Student: A phenylalanine on a loop stands out on this target, the zinc-binding loop region of a homing endonuclease domain-containing protein from Rhodobacterales. How does the starting 66-residue minibinder meet it? The sequences are these.
Target: MMSHFSDDLNVWLRFLSKRIQSFQRDTLFELTATESRIWWAELIEEALTTEQQIRLLLDQAKASKEGCLEAAVVRPRRISVRGKQIYAYQLVYWAGNALIPSDNDVVRHKCHNRLCVNPQHLTHGTQLENVNDTRDR
Starting binder: QSLLEVHVERYRKARNAFRRAKAAGDKKGMKEANLWVKFAQRQLIKQAKRSGDEELLRRVMELFKQ

Structure prediction before any mutation:
Amino acid sequence: MMSHFSDDLNVWLRFLSKRIQSFQRDTLFELTATESRIWWAELIEEALTTEQQIRLLLDQAKASKEGCLEAAVVRPRRISVRGKQIYAYQLVYWAGNALIPSDNDVVRHKCHNRLCVNPQHLTHGTQLENVNDTRDR
Amino acid sequence: QSLLEVHVERYRKARNAFRRAKAAGDKKGMKEANLWVKFAQRQLIKQAKRSGDEELLRRVMELFKQ
């Protein structure tokens, strides 16, 4: 475990394997299937590889102010995973929480730092909420 | 419950959803269910091949014919 990680991040990491390995024992097929959801499901089903990639991203990230973990210097880090380009924070958030996004879901940074990949600084919402919410400007 | 058993149950649920959609004439439902059928089939084949158990792979392929 990285000694500079906060207690809540260390707890999240302690249960990472359990979340990913427990993925979809229940109700996956109650979701409407799309090519995007299948792609995420296959990624999470390669549990060991996916967990290792998440741990590596967090270990390589640079600690910054307010507990941020920055995976890049200027722009959000893009990675190639299973033949697609995604943002590193998307892998950490969706796969790390063993969640399948819908087409309208976006990851949001609670820290307002788009370089950050700290899962404790990430949440999700819908694109429609982003467009309609003028108070966050 | 083993990972193999999870994927067998997933396959059967998706196949049944496909058959229900076909009986209802629901082409969108058939297409969506088929995506899950193919997902479960790929996972079953992967698990059977990783095991090195040729009889398991035969049983998996036989399941797909039902």

Tutor: That phenylalanine is target F29, an exposed aromatic ring. Binder R10 on helix 1 and W36 and F39 on helix 2 all lie against it. Nearby are greasy target residues such as L28, A33 and I38, and an acidic helix carrying E42, E45 and E46. Binder R10 forms a salt bridge with E45, R42 with E42, and K46 and R50 with E46. The structures and binding effects discussed here are all computed predictions; none has been measured, so whether any design really binds is unknown.

Student: The first candidate carries H7R, K13R and Q43V. In the parent, H7 on helix 1 only grazes target E45, K13 on the same helix has no steady contact, and Q43 on helix 2 rests against E45. What happens?

Tutor: Computed binding goes up, and this candidate becomes the parent. R7 now forms a salt bridge with E45, R13 lies against F29, and V43 still rests against E45. Arginine's positive charge plausibly suits the acidic E45, but the three mutations come together, so their shares can't be separated.

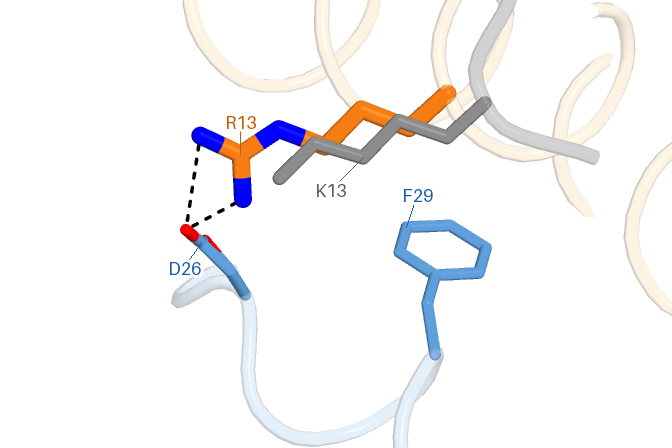
K13R beside target D26 and F29, with the old side chain gray, the new one orange and the target's residues blue. Dashes in these pictures mark polar contacts in a single prediction; the text counts only contacts that most of the models share.

Student: Next is R10W, on helix 1. R10 lies against F29, pairs with E45, and its side chain hydrogen-bonds to the backbone of Q24. Could a large aromatic do better?

Tutor: Computed binding goes down, so the parent stays. W10 touches Q24, L28, F29 and E45, but the salt bridge and hydrogen bond are gone, and W36 loses its contact with A41. The likely reason is that extra ring contact doesn't repay the lost charge pairing.

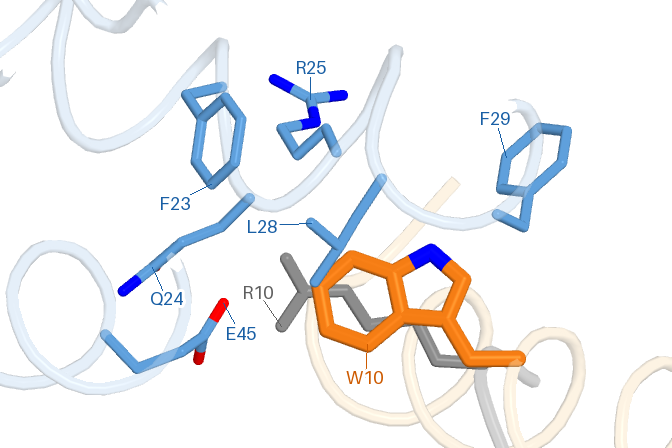
R10W with target F23, Q24, R25, L28, F29 and E45.

Student: What about W36F with V43K, both on helix 2? W36 covers L28, F29, A33, I38 and A41, and its side chain hydrogen-bonds to the backbone of L31. V43 sits against E45.

Tutor: Computed binding goes down sharply; the parent is kept. The prediction no longer settles on a trustworthy arrangement, so there are no new contacts to read. Phenylalanine is smaller than tryptophan and can't make that side-chain hydrogen bond, which may matter, but V43K changes at the same time and neither mutation is isolated.

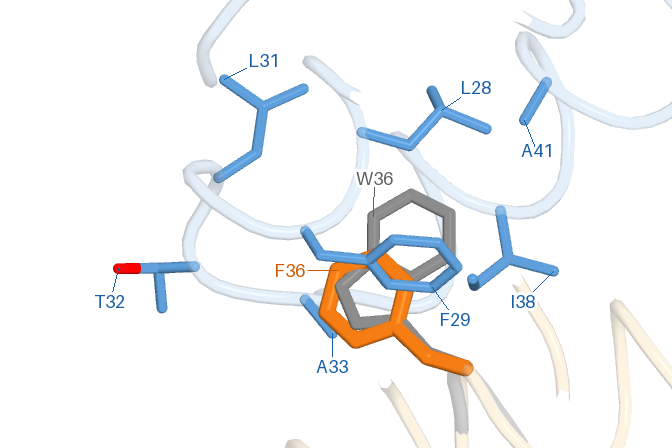
W36F, laid onto the earlier design's pose, with target L28, F29, L31, T32, A33, I38 and A41.

Student: Then L35V and K46Q, also on helix 2. L35 fits against A33, T34 and I38, while K46 pairs with E46 despite having the positively charged R82 nearby. Is either change tolerated?

Tutor: Not as a pair: computed binding falls a long way, with no dependable pose, and the parent is unchanged. Valine is smaller than leucine and glutamine has no charge to offer E46, so either loss could contribute. The candidate can't say which dominates.

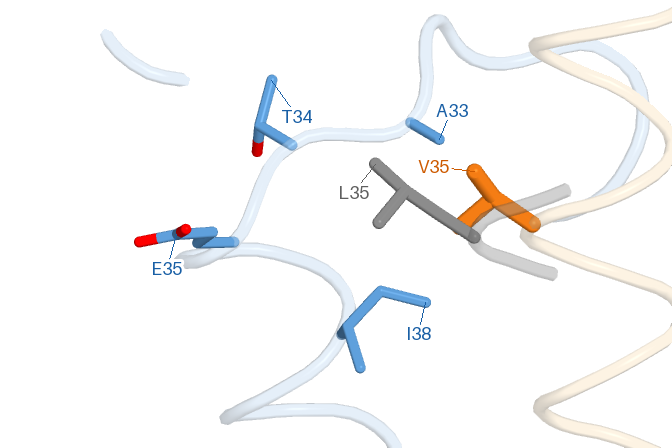
L35V with target A33, T34, E35 and I38.

Student: The next candidate combines R10Y, L35V and R50S. R10 keeps the roles already described, L35 fills the same greasy spot, and R50, further along helix 2, pairs with E46. How does it fare?

Tutor: Computed binding goes down sharply, and the parent remains. Again no reliable arrangement emerges. Tyrosine and serine both remove a positive charge facing acidic residues, a plausible cost, but the smaller V35 is present too, so the blame stays shared.

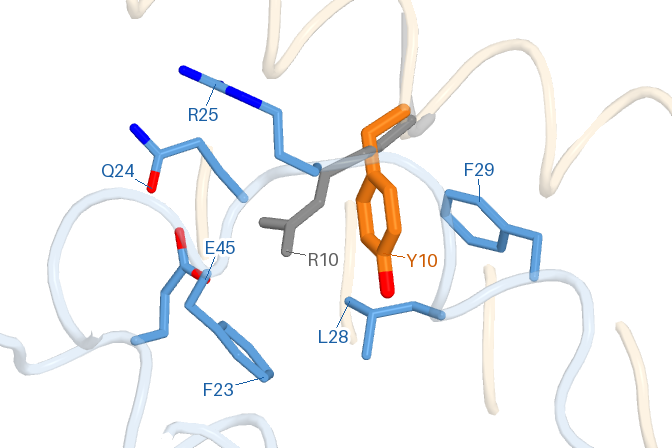
R10Y, laid onto the earlier design's pose, with target F23, Q24, R25, L28, F29 and E45.

Student: Now a single mutation, L3F, near the start of helix 1, where L3 rests against Q24. Does a bigger greasy residue help?

Tutor: No, computed binding goes down and the parent holds. F3 leaves Q24 for Q21, while W36 loses A41 and F39 loses L28. The bulkier ring probably fits less well here, disturbing contacts beyond its own.

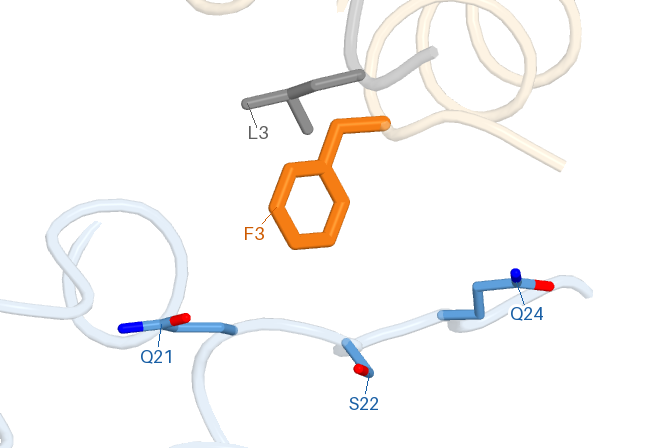
L3F with target Q21, S22 and Q24.

Student: R10K, L35M and F39M come together next. R10 and L35 act as before, and F39 on helix 2 lies against L28, I38, A41, E42 and E45. Lysine keeps the charge and methionine stays greasy, so is that enough?

Tutor: It isn't: computed binding drops heavily, leaving the parent in place. The binder shifts, and all three new side chains lack steady target contact. A14 also loses F29, and W36 loses L28. Similar charge and greasiness evidently don't preserve this arrangement, though no single mutation can be held responsible.

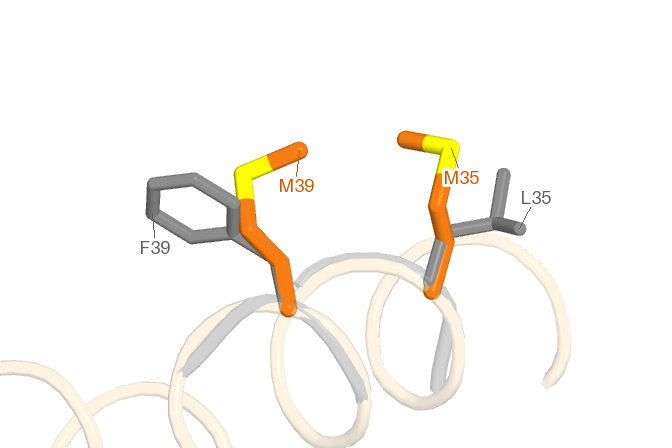
F39M and L35M, with the old binder laid onto the new pose and no target residue close enough to be drawn.

Student: Q47H is on helix 2, where Q47 has no steady contact with the target. Can it matter at all?

Tutor: Computed binding goes up, and this candidate becomes the parent. H47 doesn't touch the target either. The one recorded gain is elsewhere, a hydrogen bond from the R10 side chain to the backbone of D26. The contacts don't show how H47 would cause that, so the benefit remains unexplained.

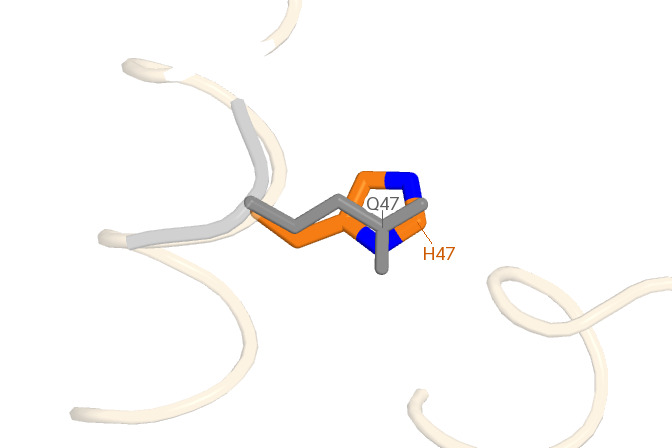
Q47H, with no target residue close enough to be drawn.

Student: With that parent, R10W returns alongside E32V and R50K. R10 now hydrogen-bonds to the backbone of F23 and D26, as well as meeting F29 and E45. E32 on helix 2 just brushes L31, T32 and A33, and R50 pairs with E46.

Tutor: Computed binding goes down sharply, so the parent stays. No credible pose is found. R10W alone already lowers the prediction in an earlier parent, and losing the charge may hurt again, but E32V and R50K could add to the fall.

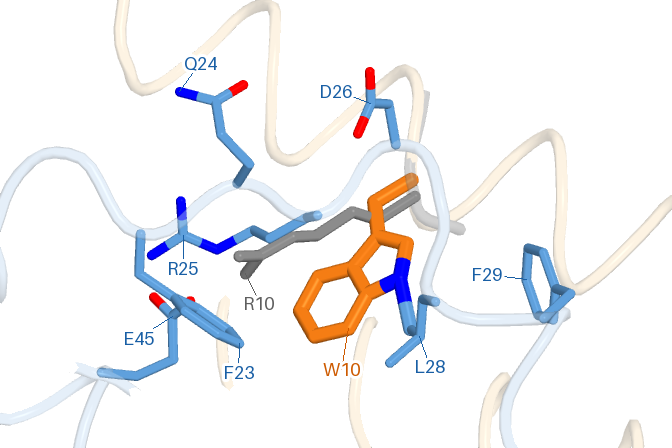
R10W with target F23, Q24, R25, D26, L28, F29 and E45.

Student: What does E9S do? E9 is on helix 1, against T27.

Tutor: Computed binding falls steeply, and the parent is retained. S9 has no steady contact. Also lost are the hydrogen bond from Q1's backbone to R25 and those from R10's side chain to the backbone of F23 and D26. This mutation is alone, so the drop belongs to it; serine is probably too short to keep the T27 contact.

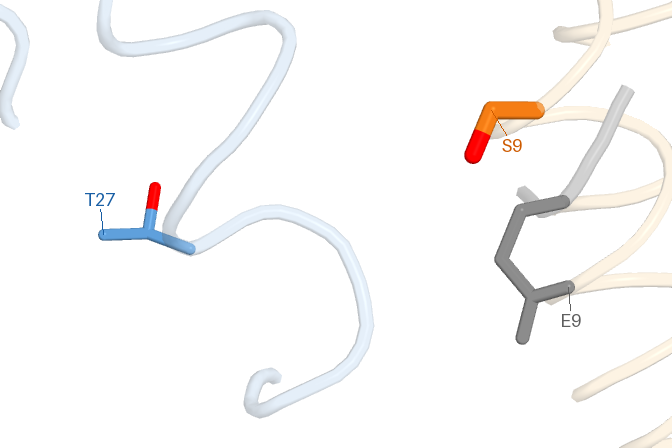
E9S with target T27.

Student: L3D and A17E put two acids on helix 1. L3 sits against Q24, and A17 only skims L31. What is predicted?

Tutor: A large fall in computed binding, with no change of parent. Neither D3 nor E17 holds a steady contact, and R10 loses its hydrogen bonds to the backbone of F23 and D26. Trading a greasy L3 for a charged residue may be costly, but A17E prevents a clean verdict.

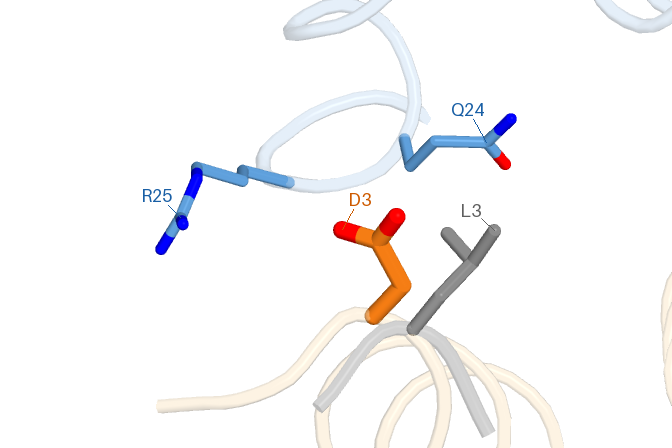
L3D with target Q24 and R25.

Student: R13M swaps a charged side chain for a greasy one on helix 1. R13 currently lies against L28. Does its charge count?

Tutor: Apparently little, since computed binding holds level; the parent is kept. M13 rests against T27 instead of L28. One contact seems to stand in for the other, without a positive charge.

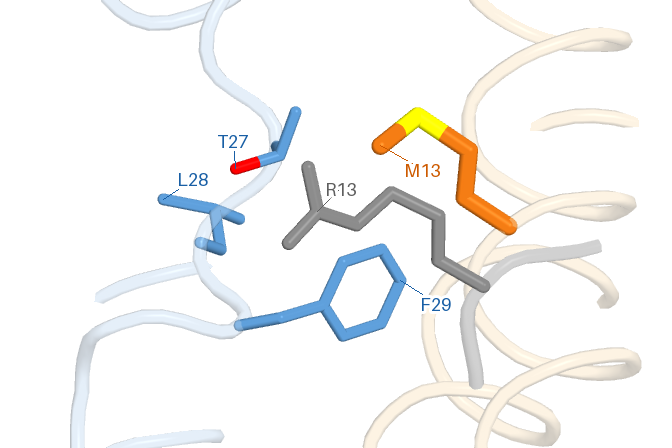
R13M with target T27, L28 and F29.

Student: The next candidate has S2N, E32R and F39D. S2, in the leading loop, lightly meets R25; E32 grazes L31, T32 and A33; F39 lies against F29, I38, A41 and E42.

Tutor: Computed binding goes down sharply, and the parent stands. The model gives no pose worth trusting. Aspartate replaces an aromatic ring with a negative charge near acidic E42, a likely source of repulsion, though the other two mutations may share the damage.

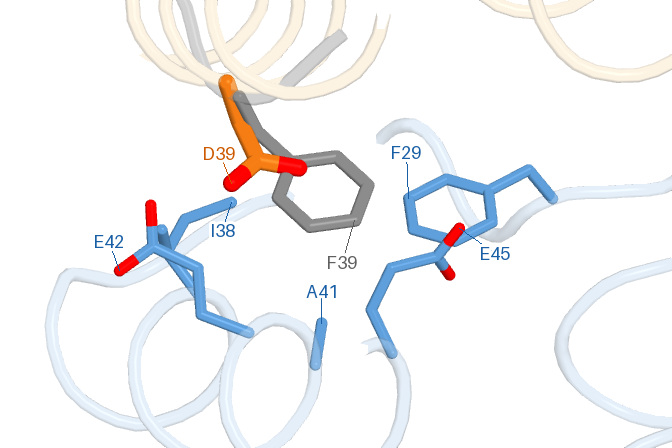
F39D, laid onto the earlier design's pose, with target F29, I38, A41, E42 and E45.

Student: R13K keeps the positive charge that R13M removes. Where does that leave position 13?

Tutor: With a sharp drop in computed binding, and the same parent. K13 loses L28 and only lightly meets T27, whereas M13 rests firmly there. Contact therefore seems to matter more than charge at this position, though so large a fall isn't fully explained by it.

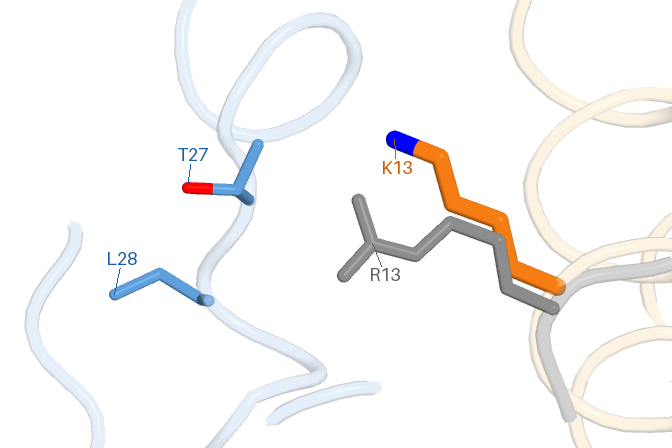
R13K with target T27 and L28.

Student: A14F and N16D are both on helix 1, at positions with no steady target contact in the parent. Can they add anything?

Tutor: Computed binding goes up, and the candidate becomes the parent. F14 now lies against L28, and R10 gains contact with T27; D16 still touches nothing. A greasy ring against leucine is a sensible match, but N16D comes along, so F14 can't take sole credit.

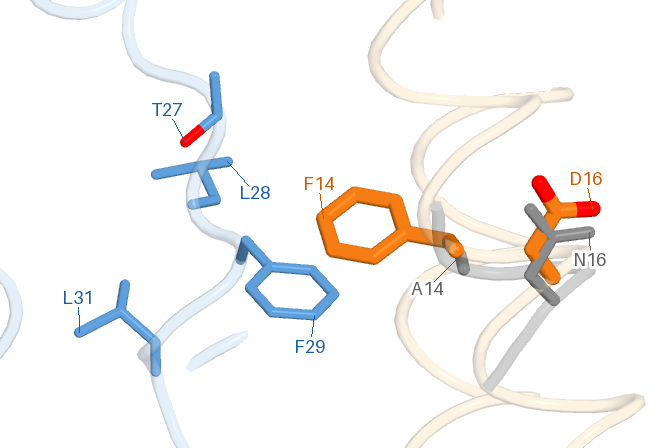
A14F and N16D with target T27, L28, F29 and L31.

Student: And L3Q, R10L and R50Y together? L3 rests against Q24, R10 touches T27 and pairs with E45, and R50 pairs with E46.

Tutor: Computed binding goes down sharply, so the parent remains. Q3 hydrogen-bonds to R25, L10 meets R25 and F29, and R13 pairs with D26. Against that, both salt bridges at positions 10 and 50 vanish, Q1 loses its backbone hydrogen bond to R25, L35 loses T34, W36 loses L31, and R7 sits near the like-charged R25. The lost charge pairs probably outweigh the gains, with no mutation singled out.

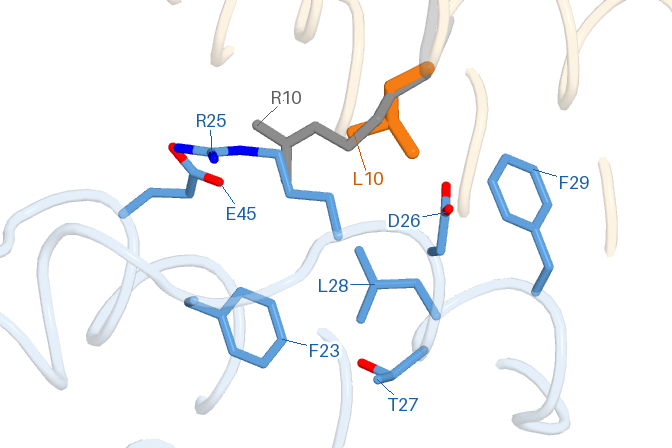
R10L with target F23, R25, D26, T27, L28, F29 and E45.

Student: Which design is the overall best, then?

Tutor: The parent carrying H7R, K13R, Q43V, Q47H, A14F and N16D, whose computed binding is far above the start's.
Final binder: QSLLEVRVERYRRFRDAFRRAKAAGDKKGMKEANLWVKFAQRVLIKHAKRSGDEELLRRVMELFKQ

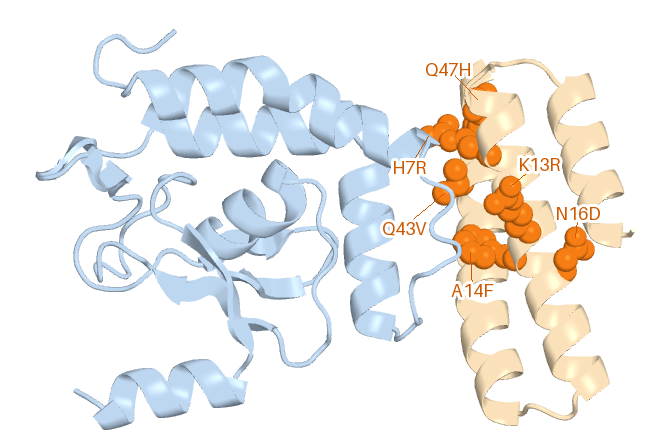
The whole final complex, with the target pale blue, the binder pale orange and the side chains that differ from the start as orange spheres.

Student: What does this target want from a binder?

Tutor: The predictions favor a greasy core flanked by positive charge. On helix 2, W36 spans L28, L31, A33, I38 and A41 and hydrogen-bonds to the backbone of L31, L35 fills the space by A33, T34 and I38, and F39 covers I38 and A41 beside the acids. Keeping these large side chains is the safer choice, although their replacements are only tried in combinations. F14 on helix 1 appears to extend the core onto L28.

Around it, arginine suits position 10, where tryptophan alone lowers computed binding and every other replacement sits in a failing combination. R7 also pairs with E45, R42 with E42, and K46 and R50 with E46. Position 13 needs good contact more than charge: arginine and methionine do equally well, lysine much worse. Keep E9 by T27, and keep L3 by Q24, since phenylalanine there is predicted to weaken binding. Avoid trimming the core, placing acids beside E42 and E45, or giving up positive charges that face the acidic helix. Q47H is a reminder that some predicted gains have no visible contact behind them.